# Reading a Helical Epitope: A Nanobody against an ORF6C Domain

The most distinctive residue of this site is a phenylalanine on a helix of the target, presented to the binder in a neighborhood rich in lysine and arginine. A binder here must deal with a greasy aromatic patch and a positively charged, polar surface at once. The target is an ORF6C domain-containing protein from Bacillales, and the sequence shown may be one domain of it.

Target sequence: MGVEQETLHLGEQRRIQKAIAGKVYELESNPAVHPELFKKLYREIKSRFEVSTYKEVKREDLQEVIRYIEGWAPRKVS

Starting nanobody sequence: DVQLVESGGGLVQPGGSLRLSCAASESDSDIPLDAWYRQGPGEQRELVAVIYPFGNTAYADSVKGRFTISRDNAKNMVYLLMSNLRPEDTAVYYCNRGADTPWGQGTQVTVSS

Backbone model:
């Protein structure tokens, strides 16, 4: 049997979800905008880390994903 | 393609209750947020309720205390329990999982004496 799986455990998946939610709340207080912001951030995480779902992010990348989320801003300032 | 099917609407008296259901027709998206919207005659579609990944919720001021959103992940279902309905709640109600999910047909709720 090899070492443990390189993908996220359930608790680590929840940490990413909490970070995303916290960031979206920080950026916008109006719930009507939240679905779009969640979609953008999830999509950009998948693109940045080259995964089909955030759940496939490797455990070794968890801290980097969290930092990415905490520094994220949408490019809809215009 | 994911298709959302709303159901449970109908004609109800003021003060009455309805429970709306939202079923996804195919595989789930990676978006962990579910929401209900409504559109009344001649109005823009507005957010009614949202349930976030950790189960916390938010509501439009006009429905706080009367509507409850809930989710059953095992069944891939989202619900909106509407209580103490008023004529101004008359609208077509839609569920949506974010901007990348097409709008369904909606379900009509009519509150009339």

All structures here are computed models, and every outcome reflects how a structure prediction model scored the modelled interface; nothing was measured in a laboratory. Numbering runs sequentially along each chain.

## The site and the starting nanobody

The phenylalanine is F38 of the target. Near it lie the target's P31, H34 and P35, and farther along are Q17, K39, Y42, K46, Y54 and K55. In the starting model, L33 in CDR1 and Y52 and P53 in CDR2 of the nanobody met F38. The nanobody's D30 reached the target's T53 and Y54, while its F54 lay over R14, Q17 and K18. Each mutant below was compared with the reference, meaning the best design up to that point.

## The CDR2 tip and the F38 patch

The first mutant carried F54→V in CDR2. In the reference, F54 packed against the target's R14, Q17 and K18. The replacement was disfavored by the calculation, and F54 stayed. The model gave no reliable placement for V54, so its contacts cannot explain the result; valine's smaller apolar surface may have covered less of this patch.

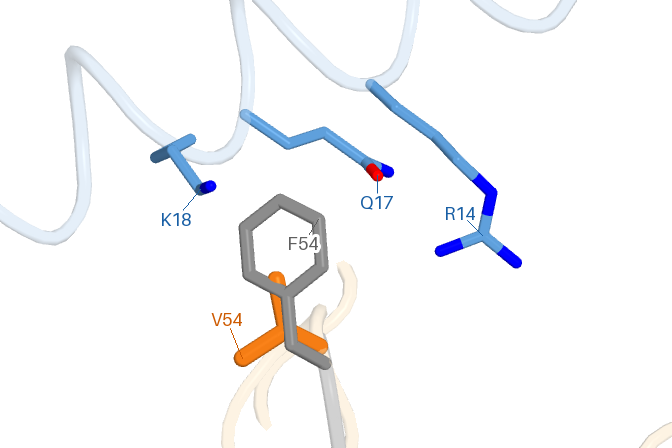
Close-up of F54→V laid onto the earlier design's pose, with the old side chain gray, the new one orange and the target's R14, Q17 and K18 blue. In every panel, a dashed line is a polar contact in that particular model; the text follows the consensus of the predictions, so the two can differ.

The next mutant carried L33→I in CDR1, where L33 rested on the target's H34, P35 and F38. It scored above the reference, and I33 was carried forward. The new side chain touched the same three residues, so local contacts do not account for the gain. Elsewhere, the nanobody's D30 formed a salt bridge with the target's K46, which may have contributed.

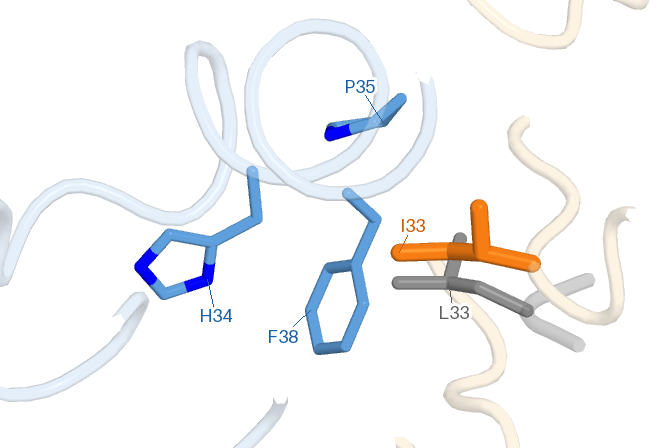
Close-up of L33→I with the target's H34, P35 and F38.

A double mutant followed, Y52→T/D100→W. Y52 in CDR2 had packed on the target's Y25, H34 and F38 and hydrogen-bonded to H34; D100 in CDR3 had formed a salt bridge with R43. Predicted binding was much weaker, and both replacements were dropped. Neither new side chain was placed with confidence. The pair removed an aromatic residue and an acid together, so the loss cannot be assigned to either one.

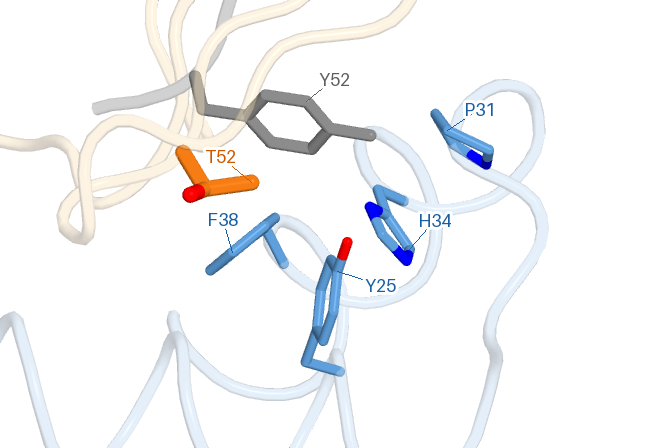
Close-up of Y52→T with the target's Y25, P31, H34 and F38.

## CDR1 against the polar helix, and the CDR2 edge

I31→D came next, in CDR1. I31 had packed only on the target's K39. The calculation favored this mutant, and D31 joined the reference. The aspartate hydrogen-bonded to the target's Q17, Y42 and Y54, and formed a salt bridge with K55. A plausible reason is that a charged, polar side chain suits these partners better than an apolar one.

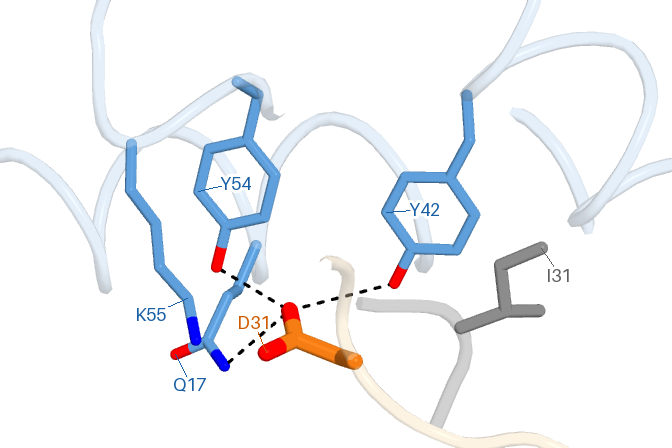
Close-up of I31→D, the old binder laid onto the new pose, with the target's Q17, Y42, Y54 and K55.

At the edge of CDR2, A58→M replaced a small residue that packed on the target's P31. The mutant scored below the reference, so A58 was kept. M58 still met P31, and the nanobody's Y37 and F54 gained packing on the target's A32 and R14. These contacts do not explain the predicted loss.

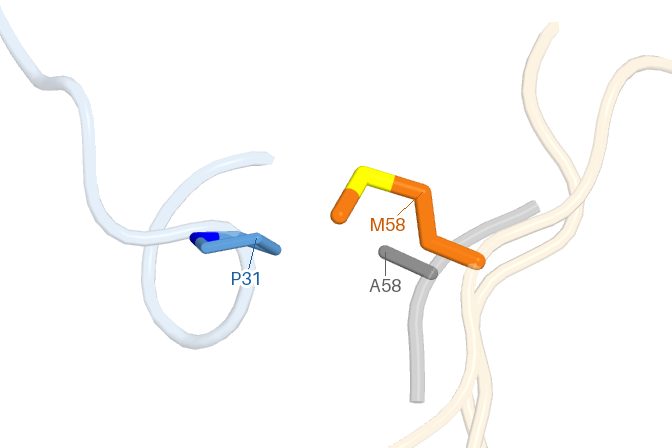
Close-up of A58→M with the target's P31.

D31→W then revisited CDR1, where D31 had bonded to the target's Q17, Y42 and Y54 and paired with K55. The result was a predicted loss, and D31 remained. W31 packed on F38 instead. Two neighboring contacts also vanished: the nanobody's D28 no longer paired with K39, nor did its D30 hydrogen-bond to T53. Tryptophan is aromatic but uncharged, so it could not replace the salt bridge to K55.

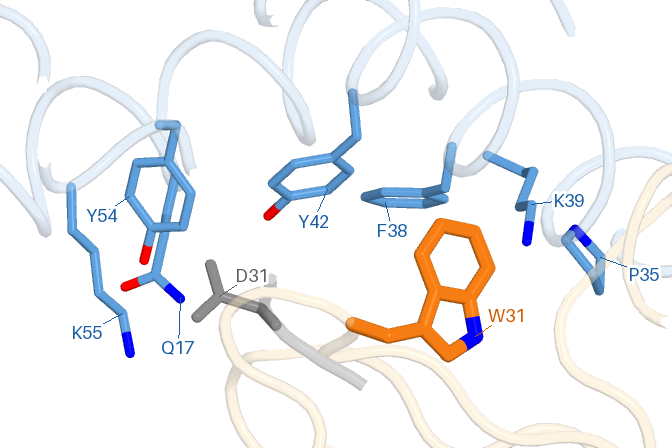
Close-up of D31→W with the target's Q17, P35, F38, K39, Y42, Y54 and K55.

## CDR1 charge and the CDR2 surface

The following mutant combined D28→E/F54→L. D28 in CDR1 had formed a salt bridge with the target's K39, and F54 in CDR2 had packed on Q17 and K18. Together they gave a predicted gain, and both entered the reference. E28 kept the pairing with K39, as its retained negative charge would allow. L54 packed on Q17, and the nanobody's N56 now hydrogen-bonded to the target's Y25. Which replacement helped more remains open.

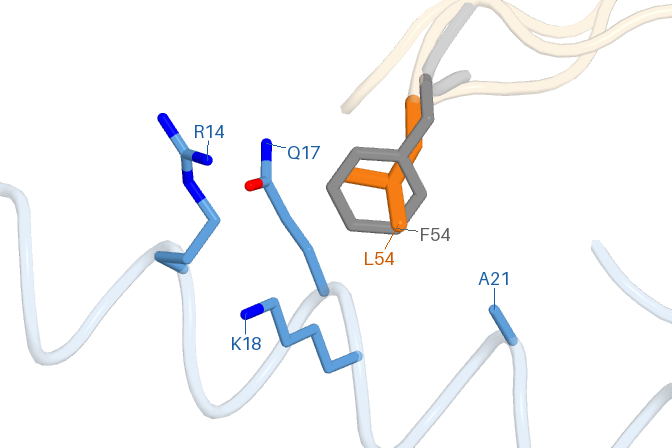
Close-up of F54→L with the target's R14, Q17, K18 and A21.

Y52→M tested the CDR2 tyrosine by itself. Y52 had packed on the target's Y25, H34 and F38, with a hydrogen bond to H34. The calculation disfavored the mutant, and Y52 was retained. M52 packed only on H34. Methionine has neither an aromatic ring nor a hydroxyl group, which probably accounts for at least part of the loss.

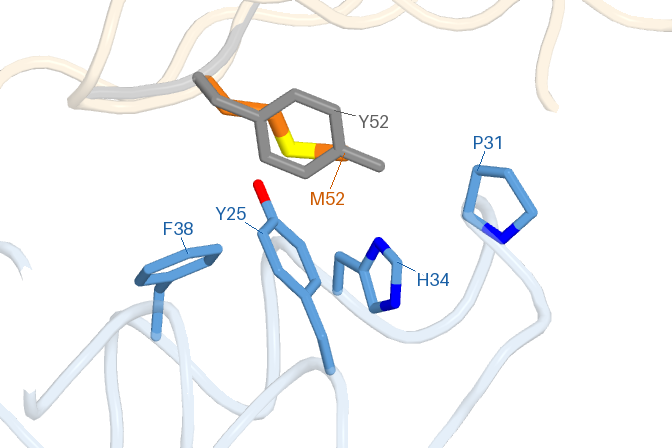
Close-up of Y52→M with the target's Y25, P31, H34 and F38.

D31→I restored the starting residue at that position within the improved reference. D31 had been hydrogen-bonded to and packed against the target's Q17, Y42 and Y54. Predicted binding fell sharply, so D31 stayed. I31 made no lasting contact with the target. The nanobody's E28 also lost its pairing with K39, and D30 its packing on K46. As with tryptophan, the acid's negative charge was missing, a likely handicap in this lysine-rich region.

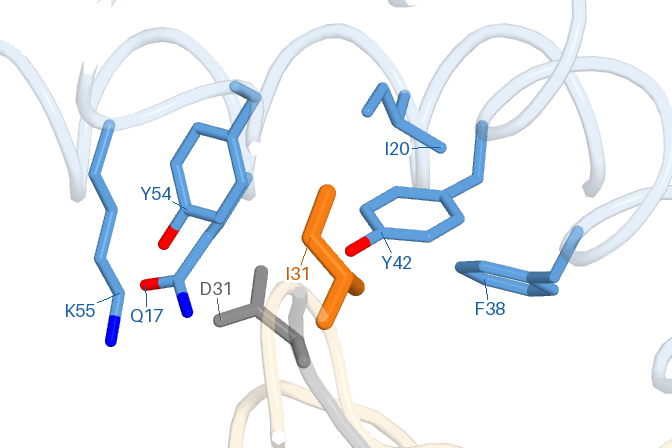
Close-up of D31→I with the target's Q17, I20, F38, Y42, Y54 and K55.

Another double mutant carried I33→Y/Y52→K. I33 had packed on the target's P35 and F38; Y52 had met Y25, H34 and F38 and hydrogen-bonded to H34. It scored far below the reference, and neither replacement was adopted. Both new side chains lacked a trustworthy placement. Lysine would add positive charge to an already basic region, but this pair alone cannot show which change did the damage.

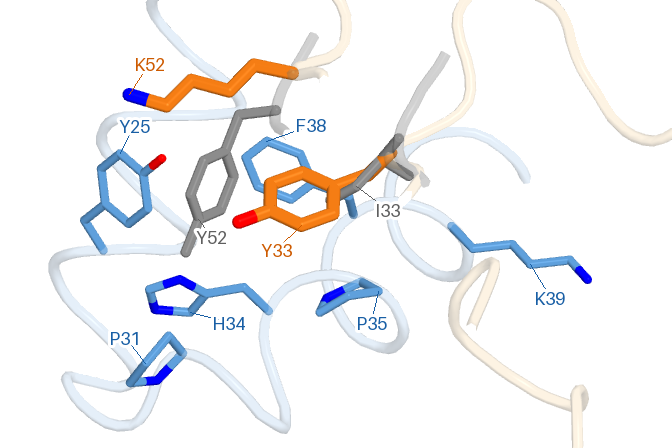
Close-up of I33→Y/Y52→K with the target's Y25, P31, H34, P35, F38 and K39.

## The apolar floor and its CDR2 rim

V50→A probed a CDR2 residue that only grazed the target's P31 and P35. The calculation put the mutant level with the reference, and V50 was kept. A50 had no steady contact. Nearby, the nanobody's D31 lost its side-chain hydrogen bond to Y42 and its packing on Q17 and Y42, but gained a backbone hydrogen bond to Y42. With so little contact at the start, V50 had little to lose.

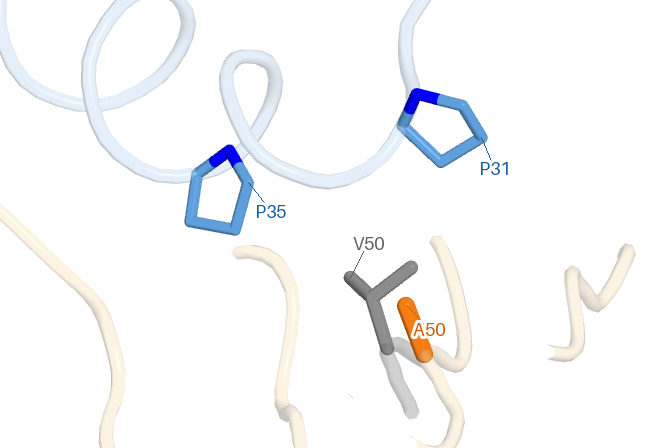
Close-up of V50→A with the target's P31 and P35.

I33→L reversed an earlier replacement. I33 was packing on the target's P35 and F38. The mutant was strongly disfavored, and I33 stayed. L33 touched H34 as well as P35 and F38, so its own contacts do not explain the outcome. In CDR3, A99 gained packing on E36 and T101 a hydrogen bond to K39. In CDR1, however, E28 lost its salt bridge with K39 and D31 its contacts with Y42, which may have mattered more.

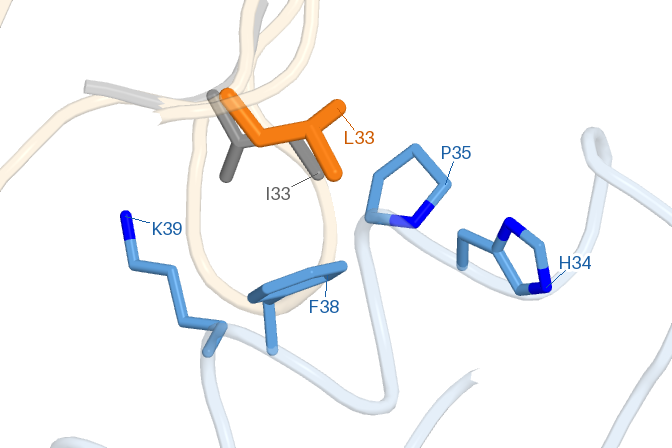
Close-up of I33→L with the target's H34, P35, F38 and K39.

L54→W/N56→H changed two CDR2 residues. L54 had packed on the target's Q17, and N56 had hydrogen-bonded to Y25. The outcome was a large predicted loss, and both replacements were discarded. W54 moved onto A21, Y25 and F38, while H56 held no steady contact. The nanobody's D31 also lost side-chain contacts with Q17 and Y42. The bulky tryptophan may have disturbed the arrangement, but the two changes were not separated.

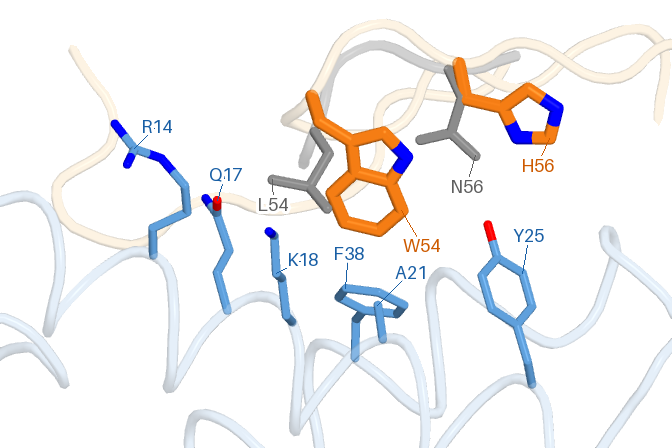
Close-up of L54→W/N56→H with the target's R14, Q17, K18, A21, Y25 and F38.

## The acidic CDR1 and the CDR3 contact

E28→W/D30→M removed two acids from CDR1. E28 had paired with the target's K39. D30 had formed a salt bridge with K46, hydrogen-bonded to T53 and the backbone of Y54, and packed on Y42. Predicted binding was far weaker, and both acids were retained. W28 found no steady partner, and M30 kept only packing on Y42. Lost negative charge beside lysines is the likely reason, though the share of each replacement is unknown.

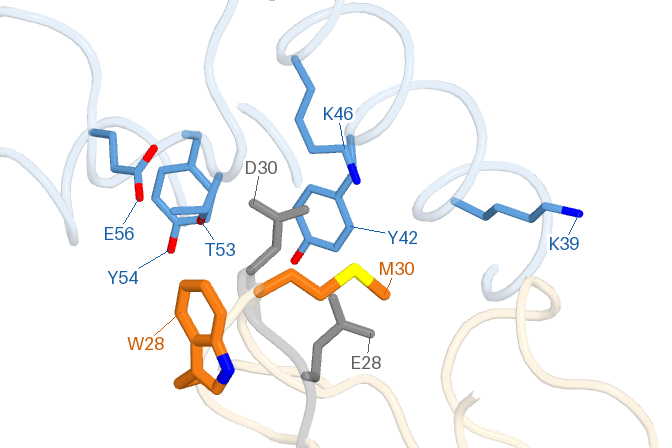
Close-up of E28→W/D30→M with the target's K39, Y42, K46, T53, Y54 and E56.

In CDR3, D100→S replaced an aspartate that, in this reference, had no steady target contact. The mutant scored above the reference, and S100 was carried forward. Serine hydrogen-bonded to the target's E36 through both its backbone and its side chain, although E28 lost its pairing with K39 and A99 its packing there. A neutral, polar residue probably suits the acidic E36 better than another acid.

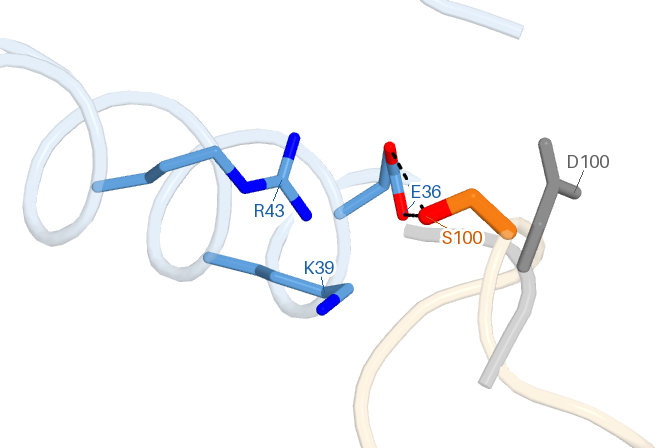
Close-up of D100→S with the target's E36, K39 and R43.

I33→Y now stood alone. I33 packed on the target's P35 and F38. The calculation rejected the mutant by a wide margin, and I33 stayed. Y33 had no dependable placement, so contacts offer no explanation; tyrosine's larger, polar side chain may simply suit the spot poorly. This result shows that tyrosine at 33 is costly by itself, while the effect of Y52→K remains unresolved.

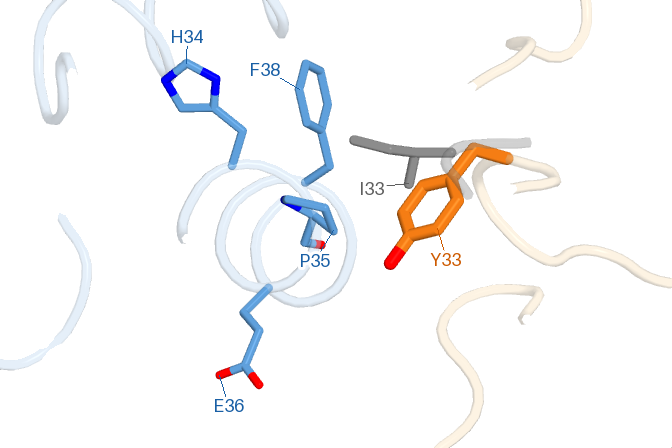
Close-up of I33→Y with the target's H34, P35, E36 and F38.

P53→A shortened a CDR2 side chain that had packed on F38. It scored below the reference, and P53 was kept. A53 made only marginal contact with the target's Y42. The lost apolar contact with F38 is a reasonable explanation.

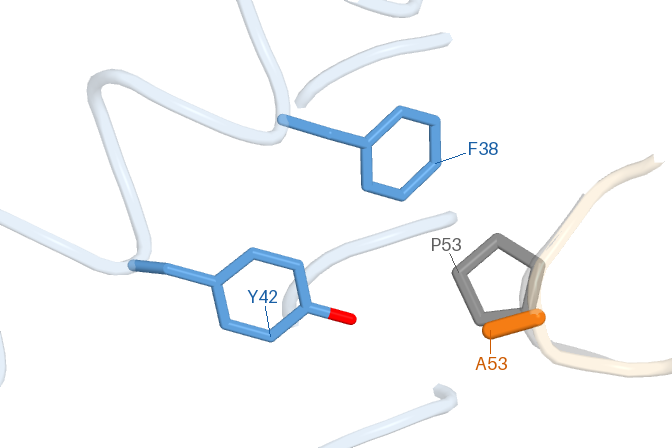
Close-up of P53→A with the target's F38 and Y42.

The best design overall was therefore the one carrying D28→E, I31→D, L33→I, F54→L and D100→S. It scored far above the starting nanobody, and its predicted interface was confident.

Final nanobody sequence: DVQLVESGGGLVQPGGSLRLSCAASESESDDPIDAWYRQGPGEQRELVAVIYPLGNTAYADSVKGRFTISRDNAKNMVYLLMSNLRPEDTAVYYCNRGASTPWGQGTQVTVSS

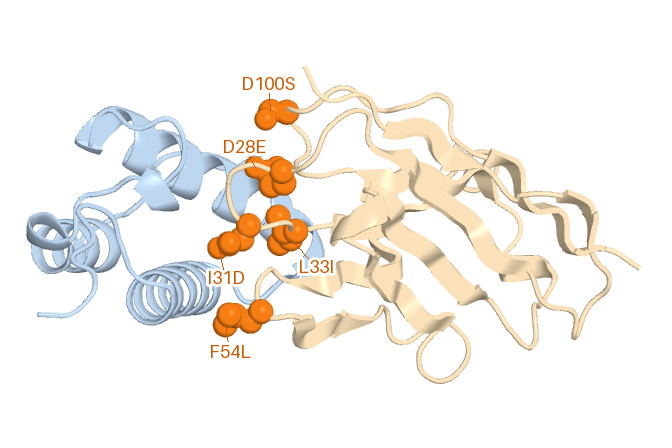
The whole final complex, with the target pale blue, the binder pale orange and the side chains that differ from the start as orange spheres.

## What this target wants from a binder

The predictions favor acids in CDR1 facing the target's basic, polar surface. The clearest case is position 31, where aspartate outscored isoleucine and tryptophan. D30 makes a rich set of contacts around K46, T53 and Y54, but its replacement was tested only together with that of E28. An acid at 28 seems sensible near K39; whether glutamate beats aspartate was not isolated.

Around F38, the predictions favor a close apolar and aromatic fit. Isoleucine at 33 outscored both leucine and tyrosine, tyrosine at 52 outscored methionine, and proline at 53 outscored alanine. At 54, phenylalanine outscored valine; leucine is promising, but it arrived with another change. Alanine at 58 was preferred to methionine beside P31, while position 50 tolerated trimming.

In CDR3, serine at 100 was favored over aspartate next to E36. The predictions advise against giving up the acid at 31, enlarging residue 33, or trading Y52 for a side chain without its ring and hydroxyl. They also show that extra contacts alone do not guarantee a better score.